# Nanobody design review: a Nocardia DUF4440 domain-containing protein

The nanobody covered a largely helical surface of its target, a DUF4440 domain-containing protein from Nocardia, where aromatic and small side chains lie beside several aspartates. All structures and outcomes here reflect a computational view of the interface, and none was measured in a laboratory.

Target sequence: MSAHPHLADVVAALHFDLAEWMSSNAPPKVFDRFANALHDTFSAVTTVGQVVDRDTLLAGVWSAKNSQPGLEIEVTDFEELAHSGKIVTVRFVAENSMAGLRTRRLVTAILFVADHGYLWRSVHETAVPAAE

Starting binder: DVQLVESGGGLVQAGGSLRLSCAASGFTLSSYIMYWGRQAPGKGREWVSFISPDSNAKAYASSVKGRFTISRDNAKNTLYLQMNNLKPEDTALYYCAKVESDEDGNWTSSWGQGTQVTVSS

The predicted pose of the binder on its target:
């Protein structure tokens, strides 16, 4: 009996929900699931070095509903870097693809262990060349 | 100068109603995603409601669905939050925000100073 799914699946599921929201007329529950995965103190460092807080990111994601038809996000190279108490640090590659265009980023993220899963505390994304 | 000025907060008893206003200047409010957020004492910030530039899409946090309504009046360049059936847990500093994106998909917010809402039991 485990209340905590595998971290690689948690990472993949978040990105799957994000891609579904942006690529289709997804139902509101897809956005709600994405939003509820973020801790209330969440922030992200984007690939251009900008810090974006939780509310700004969520407003942007919400507004991007169905804005990128065909978008897929693939998560690869998952690695758990550290686990101390209720704090877990992971690294992975996220690659967006749409209409033959591919963009790739290397991500380090901090998650909090919660009673029944994980909450994302922060991400730091660095743009990298797409895989070839 | 871009400014967002919130008003309409105050002390209200549980079950009561308030209408918050956010007066915008220096930009056309209807050109942007706008939202209301709040921050309760000792807690992090949380979004309350989003509204699309054309007002055709709106979203609400689950804690306020059915009780709060976001709207805007483009002629007055003003955003509103109608809050009904207020509860003590709605006590917070409420602020409005403008969201921008650049051509690379980066989002930034500009916030007002906020207006205090205090709900007594």
């Amino acid at each position: 009996m485990s209340a905590h799914p595998h971290l690689a699946d948690v990472v993949a599921a978040l990105h799957f929900d994000l891609a579904e929201w942006m690529s289709s007329n997804a139902p509101p529950k897809v956005f709600d699931r994405f939003a509820n995965a973020l801790h209330d103190t969440f922030s992200a460092v984007t690939t251009v070095g900008q810090v974006v807080d939780r509310d700004t990111l969520l407003a942007g994601v919400w507004s991007a509903k169905n804005s990128q038809p065909g978008l897929e996000i693939e998560v690869t190279d998952f690695e758990e870097l550290a686990h101390s108490g209720k704090i877990v640090t992971v690294r992975f590659v996220a690659e967006n693809s749409m209409a033959g265009l591919r963009t790739r980023r290397l991500v380090t993220a901090i998650l909090f262990v919660a009673d029944h899963g994980y909450l994302w505390r922060s991400v730091h994304e660095t743009a990298v060349p797409a895989a070839e | 100068d871009v400014q967002l000025v919130e008003s309409g907060g105050g002390l209200v008893q549980a079950g009561g109603s308030l209408r918050l206003s956010c007066a915008a200047s220096g930009f056309t409010l209807s050109s942007y995603i706008m939202y209301w957020g709040r921050q309760a004492p000792g807690k992090g910030r949380e979004w309350v409601s989003f509204i699309s530039p054309d007002s055709n899409a709106k979203a609400y946090a689950s804690s306020v669905k059915g009780r709060f309504t976001i709207s805007r009046d483009n002629a007055k360049n003003t955003l509103y939050l109608q809050m009904n059936n207020l509860k003590p847990e709605d006590t917070a500093l409420y602020y409005c925000a403008k969201v921008e994106s650049d051509e690379d998909g980066n989002w930034t917010s500009s916030w007002g100073q906020g207006t205090q809402v205090t709900v007594s039991s």

Numbering is sequential along each chain and follows no antibody scheme. At the start, the binder's CDR1 and CDR2 gathered around target Trp62, CDR3 lay along target Thr56 to Val61, and the framework met target Phe31, Asp32, Asp53 and Asp55.

## Mutant 1

Threonine in place of binder Ile33 was predicted to bind more strongly than the starting design. Both side chains rested against target Trp62 and Ser63. Threonine keeps isoleucine's beta-branching while being smaller and more polar, which may have suited this CDR1 site beside a serine. The mutation was carried forward.

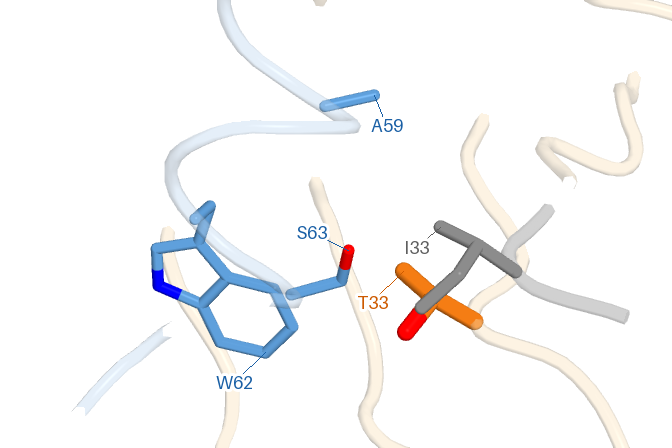
Threonine (orange, new) in place of Ile33 (gray, old), with target Ala59, Trp62 and Ser63 (blue). Each close-up shows one of several predicted models, with close polar atoms joined by dashes; the text counts only contacts that most of the models share.

## Mutant 2

With isoleucine in place of binder Ser52, histidine in place of Asn106 and asparagine in place of Trp107, predicted association deteriorated sharply. Ser52 had contacted target Trp62, Asn106 had hydrogen-bonded to target Thr46, and Trp107 had covered target Met22, Leu57, Gly60 and Val61. The mutant could not be placed reliably. Removing the indole from that nonpolar patch was a plausible cause, though not isolated.

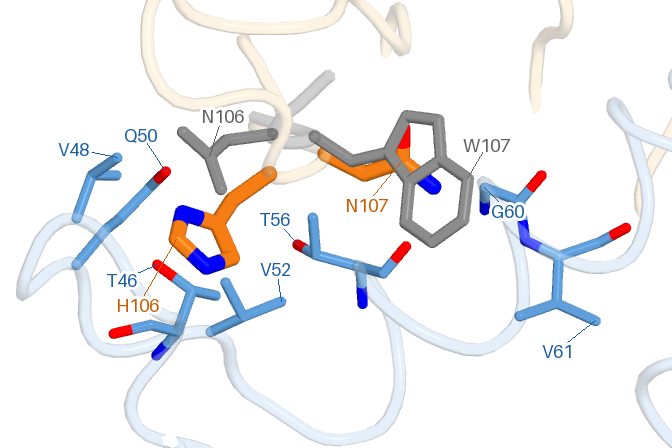
Asparagine in place of Trp107 and histidine in place of Asn106, overlaid on the earlier pose near target Thr46, Gly60 and Val61.

## Mutant 3

The mutant with leucine in place of binder Val99, tyrosine in place of Trp107 and leucine in place of Ser109 was predicted to engage the target far less strongly than the best design so far. These CDR3 positions had supplied packing against target Ala59, cover for the nonpolar patch and a hydrogen bond to target Thr56, respectively. No dependable binding mode emerged, and the blame could not be apportioned.

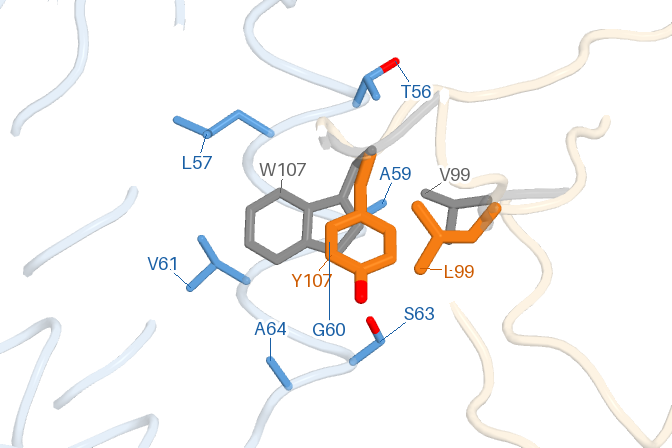
Tyrosine in place of Trp107 and leucine in place of Val99, overlaid on the earlier pose near target Leu57, Ala59 and Val61.

## Mutant 4

The computed effect of tyrosine in place of both binder Phe50 and Lys58, with leucine in place of Asn106, was to reduce binding greatly. Phe50 had nestled among target Phe31, Leu58, Ala59 and Trp62, whereas Lys58 had only grazed that tryptophan. The mutant's placement was uncertain. An added hydroxyl might have crowded the Phe50 site, and leucine could not reproduce Asn106's side-chain hydrogen bonding.

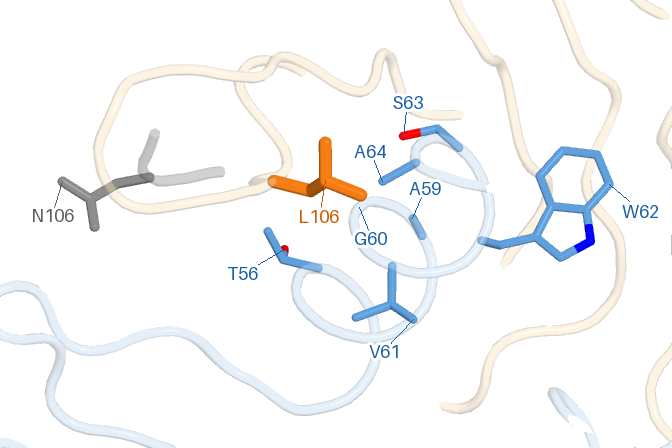
Leucine in place of Asn106, overlaid on the earlier pose with target Thr56, Gly60 and Trp62.

## Mutant 5

The mutant with glutamate in place of binder Ser101 was expected to bind less avidly than the best design so far. Neither residue at this CDR3 position touched the target consistently, so the contacts did not explain the decline.

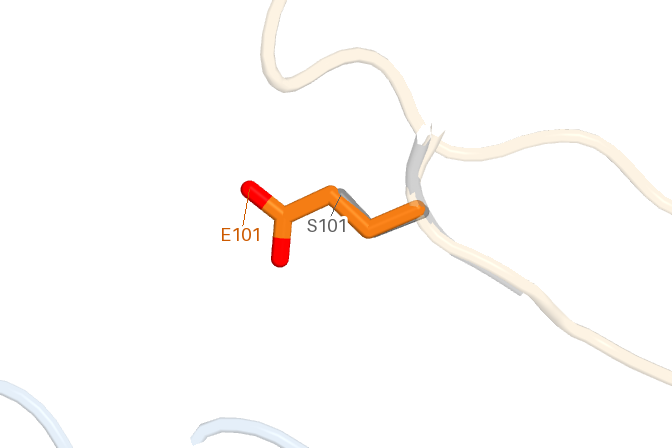
Glutamate in place of Ser101, with no target residue near enough to draw.

## Mutant 6

With leucine alone in place of binder Val99, binding was predicted to be better. Valine had touched target Ala59, and the longer leucine also reached target Gly60, probably filling space above these small helical residues. Binder Trp107 lost its packing against target Leu57, but the mutation was kept. The result suggested that mutant 3 had suffered from its other mutations or from the combination.

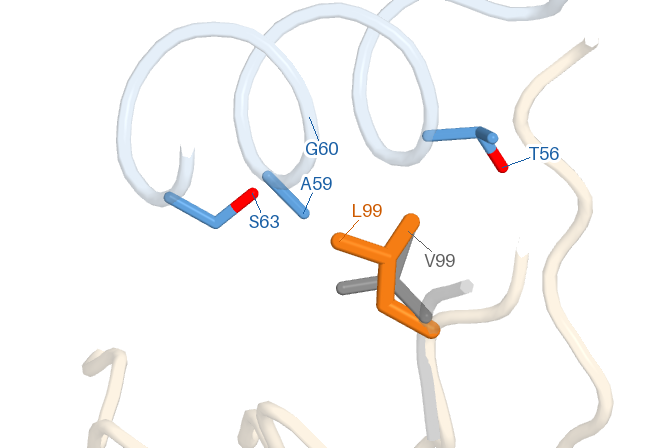
Leucine in place of Val99, with target Ala59 and Gly60.

## Mutant 7

Glycine in place of binder Ala57, valine in place of Leu99 and serine in place of Thr108 gave weaker predicted binding than the best design so far. Position 57 nearly lost touch with target Trp62, valine no longer reached target Gly60, and position 108 gave up a faint contact with target Gln50. Reversing the leucine gain probably contributed.

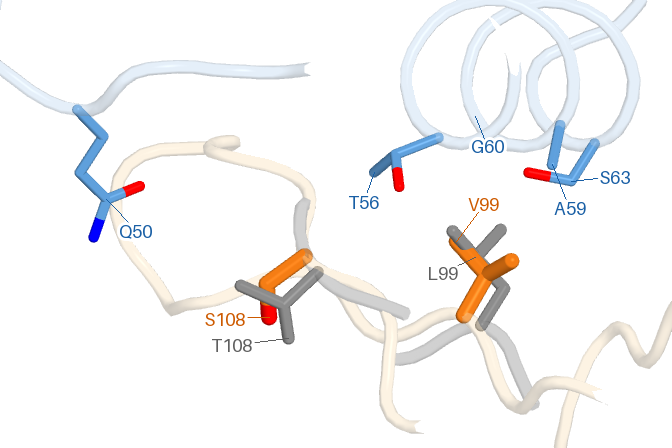
Valine in place of Leu99 and serine in place of Thr108, with target Gln50, Thr56, Ala59 and Gly60.

## Mutant 8

With valine in place of binder Ala57, aspartate in place of Gly105 and glutamate in place of Ser109, modelled association deteriorated greatly. Ala57 had leaned on target Trp62, Gly105 had lacked a steady partner, and Ser109 had hydrogen-bonded to target Thr56. No convincing complex was found. Glutamate may have been too large for the serine's site, though the other mutations remained suspects.

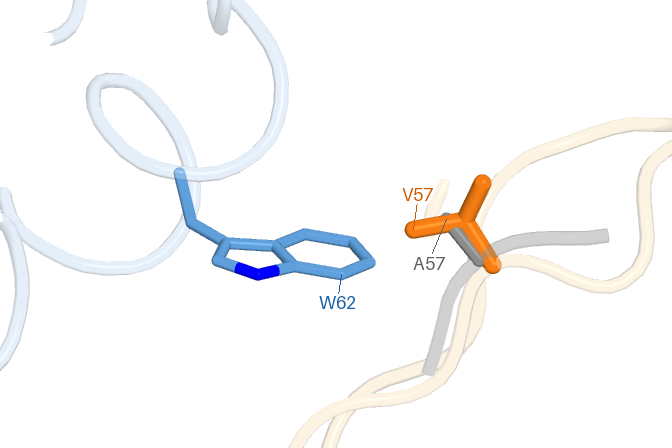
Valine in place of Ala57, overlaid on the earlier pose beside target Trp62.

## Mutant 9

The mutant with asparagine in place of binder Thr33 was computed to engage the target far less strongly than the best design so far. Threonine had sat against target Trp62 and Ser63, and with asparagine the binder had no reliable placement. Since isoleucine and threonine both supported the complex, a beta-branched shape appeared to matter more than polarity.

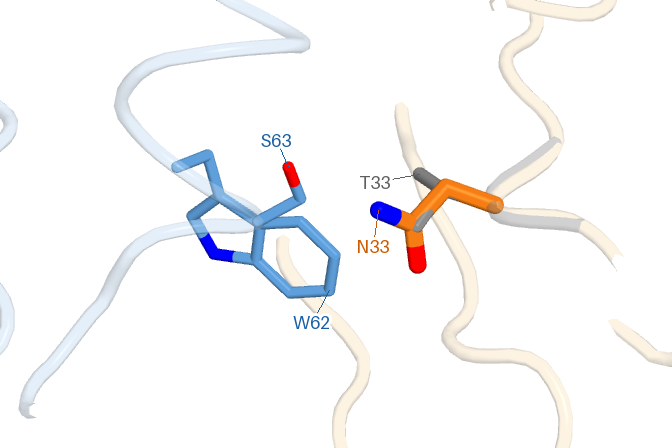
Asparagine in place of Thr33, overlaid on the earlier pose near target Trp62 and Ser63.

## Mutant 10

The predicted effect of glycine in place of binder Ser55, aspartate in place of Ala57 and serine in place of Thr108 was to improve binding. Position 55 still had no steady partner, position 57 still lay against target Trp62, and position 108 still brushed target Gln50 and Thr56. Binder Asn106 lost its packing against target Gln50. These contacts did not explain the gain, and all three mutations were carried forward together.

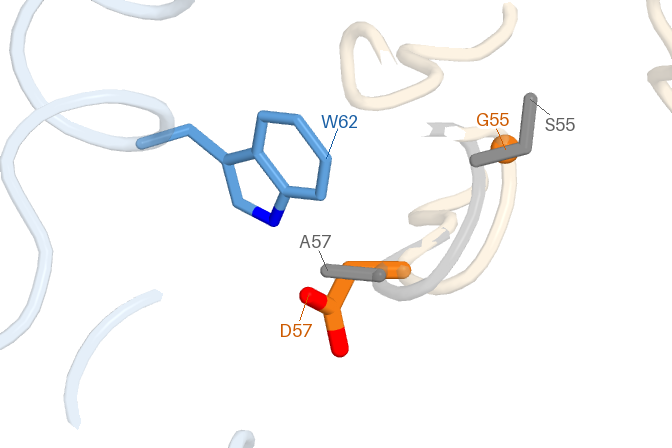
Aspartate in place of Ala57 and glycine in place of Ser55, with target Trp62.

## Mutant 11

The mutant with phenylalanine in place of binder Leu29, glycine in place of Asp57 and valine in place of Leu99 was expected to bind less avidly than the best design so far. Position 29 made no lasting contact in either form. As in mutant 7, packing against target Trp62 and Gly60 diminished, a likely shared cause.

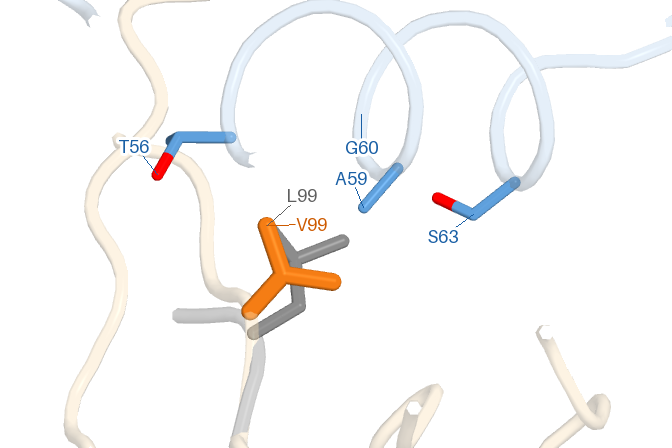
Valine in place of Leu99, with target Ala59 and Gly60.

## Mutant 12

With glutamate in place of binder Phe50, binding was predicted to be much poorer. The ring had occupied a hydrophobic site formed by target Phe31, Leu58, Ala59 and Trp62, and the mutant yielded no trustworthy arrangement. Losing that packing while burying a charge was probably too costly.

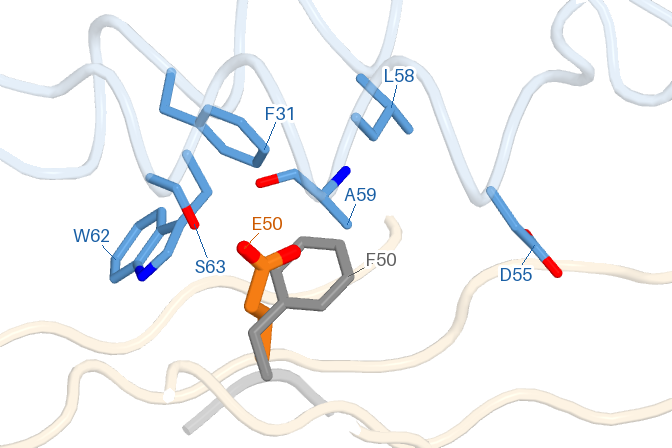
Glutamate in place of Phe50, overlaid on the earlier pose among target Phe31, Leu58, Ala59 and Trp62.

## Mutant 13

Isoleucine in place of binder Lys58 gave predicted binding about as strong as that of the best design so far. Both residues merely skimmed target Trp62, consistent with a peripheral role. Binder Ser109 lost its packing against target Thr56 without evident cost. The mutation was not kept.

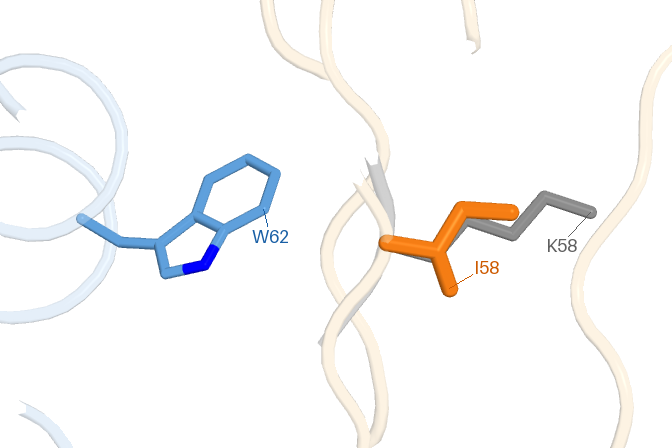
Isoleucine in place of Lys58, with target Trp62.

## Mutant 14

With isoleucine in place of binder Phe50, tyrosine in place of Asp57 and valine in place of binder Ala59, computed association deteriorated. Isoleucine retained target Ala59 and Trp62 but lost target Phe31 and Leu58. Tyrosine and valine both contacted target Trp62, and valine also reached target Phe31. That addition may have been too little to replace the missing ring.

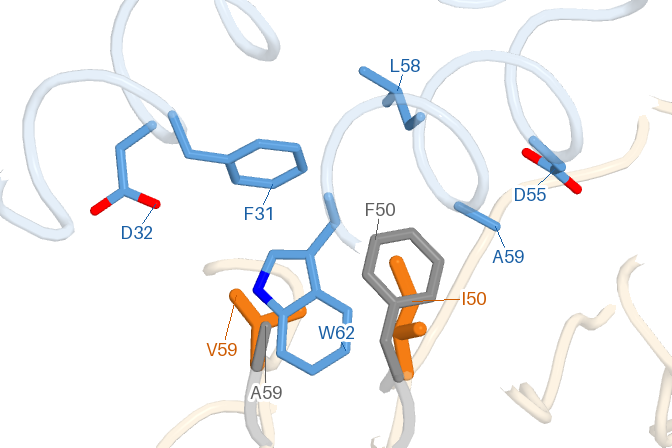
Isoleucine in place of Phe50 and valine in place of binder Ala59, with target Phe31, Leu58 and Trp62.

## Mutant 15

The mutant with glutamine in place of binder Asn106 was predicted to engage the target about as strongly as the best design so far. Asparagine had only brushed target Val48 and Gln50, whereas the longer amide hydrogen-bonded to target Thr46 and lay against target Val48. The added contacts brought no clear benefit, and asparagine stayed.

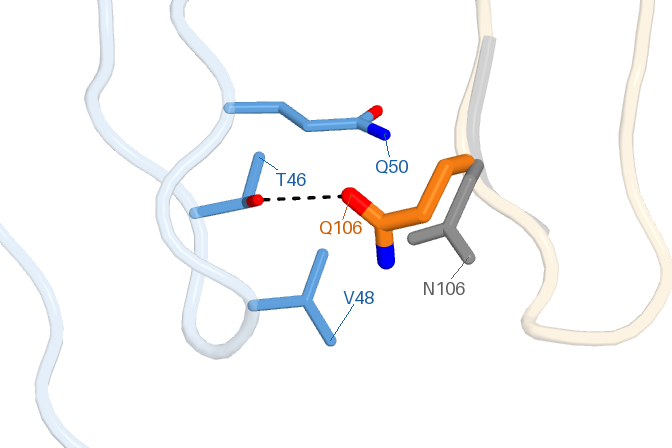
Glutamine in place of Asn106, with target Thr46, Val48 and Gln50.

## Mutant 16

Alanine in place of binder Ile51 did essentially nothing to predicted binding. Either residue made only glancing contact with target Trp62, suggesting that this side chain contributed little to the interface. Isoleucine was retained.

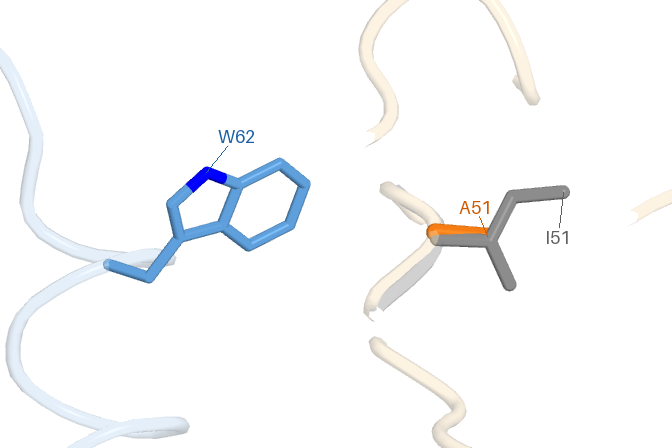
Alanine in place of Ile51, with target Trp62.

## Mutant 17

The mutant with glycine in place of binder Ser109 was expected to bind far less avidly than the best design so far. Serine had both hydrogen-bonded to and packed against target Thr56, while glycine made no consistent contact. The lost bond, perhaps with a more flexible CDR3, was the likely cause. Mutants 3 and 8 had also removed this serine.

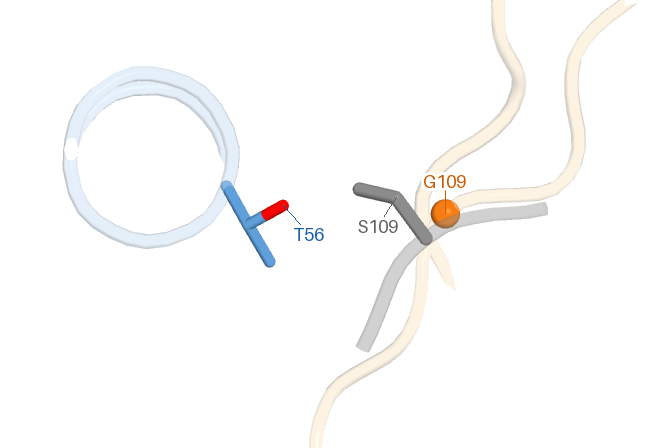
Glycine in place of Ser109, with target Thr56.

## The final design

Mutant 10 was the best overall, with far better predicted binding than the start. It carried threonine in place of Ile33, glycine in place of Ser55, aspartate in place of Ala57, leucine in place of Val99 and serine in place of Thr108.

Final binder: DVQLVESGGGLVQAGGSLRLSCAASGFTLSSYTMYWGRQAPGKGREWVSFISPDGNDKAYASSVKGRFTISRDNAKNTLYLQMNNLKPEDTALYYCAKLESDEDGNWSSSWGQGTQVTVSS

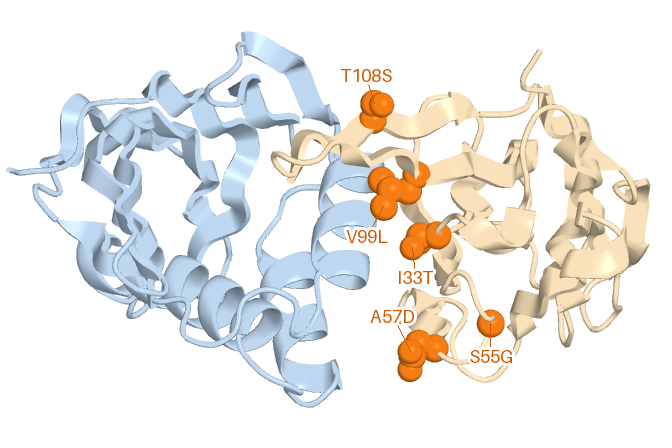
The final complex, with the target pale blue, the binder pale orange and side chains that differ from the start as orange spheres.

## What this target wants

The predictions favored close packing along the target helix bearing Trp62. On the binder, that meant phenylalanine at 50 for the hydrophobic site, small, beta-branched threonine at 33, and leucine at 99 over target Ala59 and Gly60. They also favored binder Ser109 as a small hydrogen-bonding partner for target Thr56. Binder Trp107 on the nonpolar patch and Asp57 against target Trp62 were supported only by combined mutations.

The binder's framework supplied salt bridges from Arg45 to target Asp53 and from Lys65 to target Asp32, plus hydrogen bonds from Trp47 and Tyr95 to target Asp55. None of these positions was varied. Binder positions 51, 58 and 106 each tolerated a single mutation without gain.

The predictions disfavored asparagine at binder position 33, glutamate at 50 or 101, a return to valine at 99, and every mutant that replaced Phe50, Trp107 or Ser109.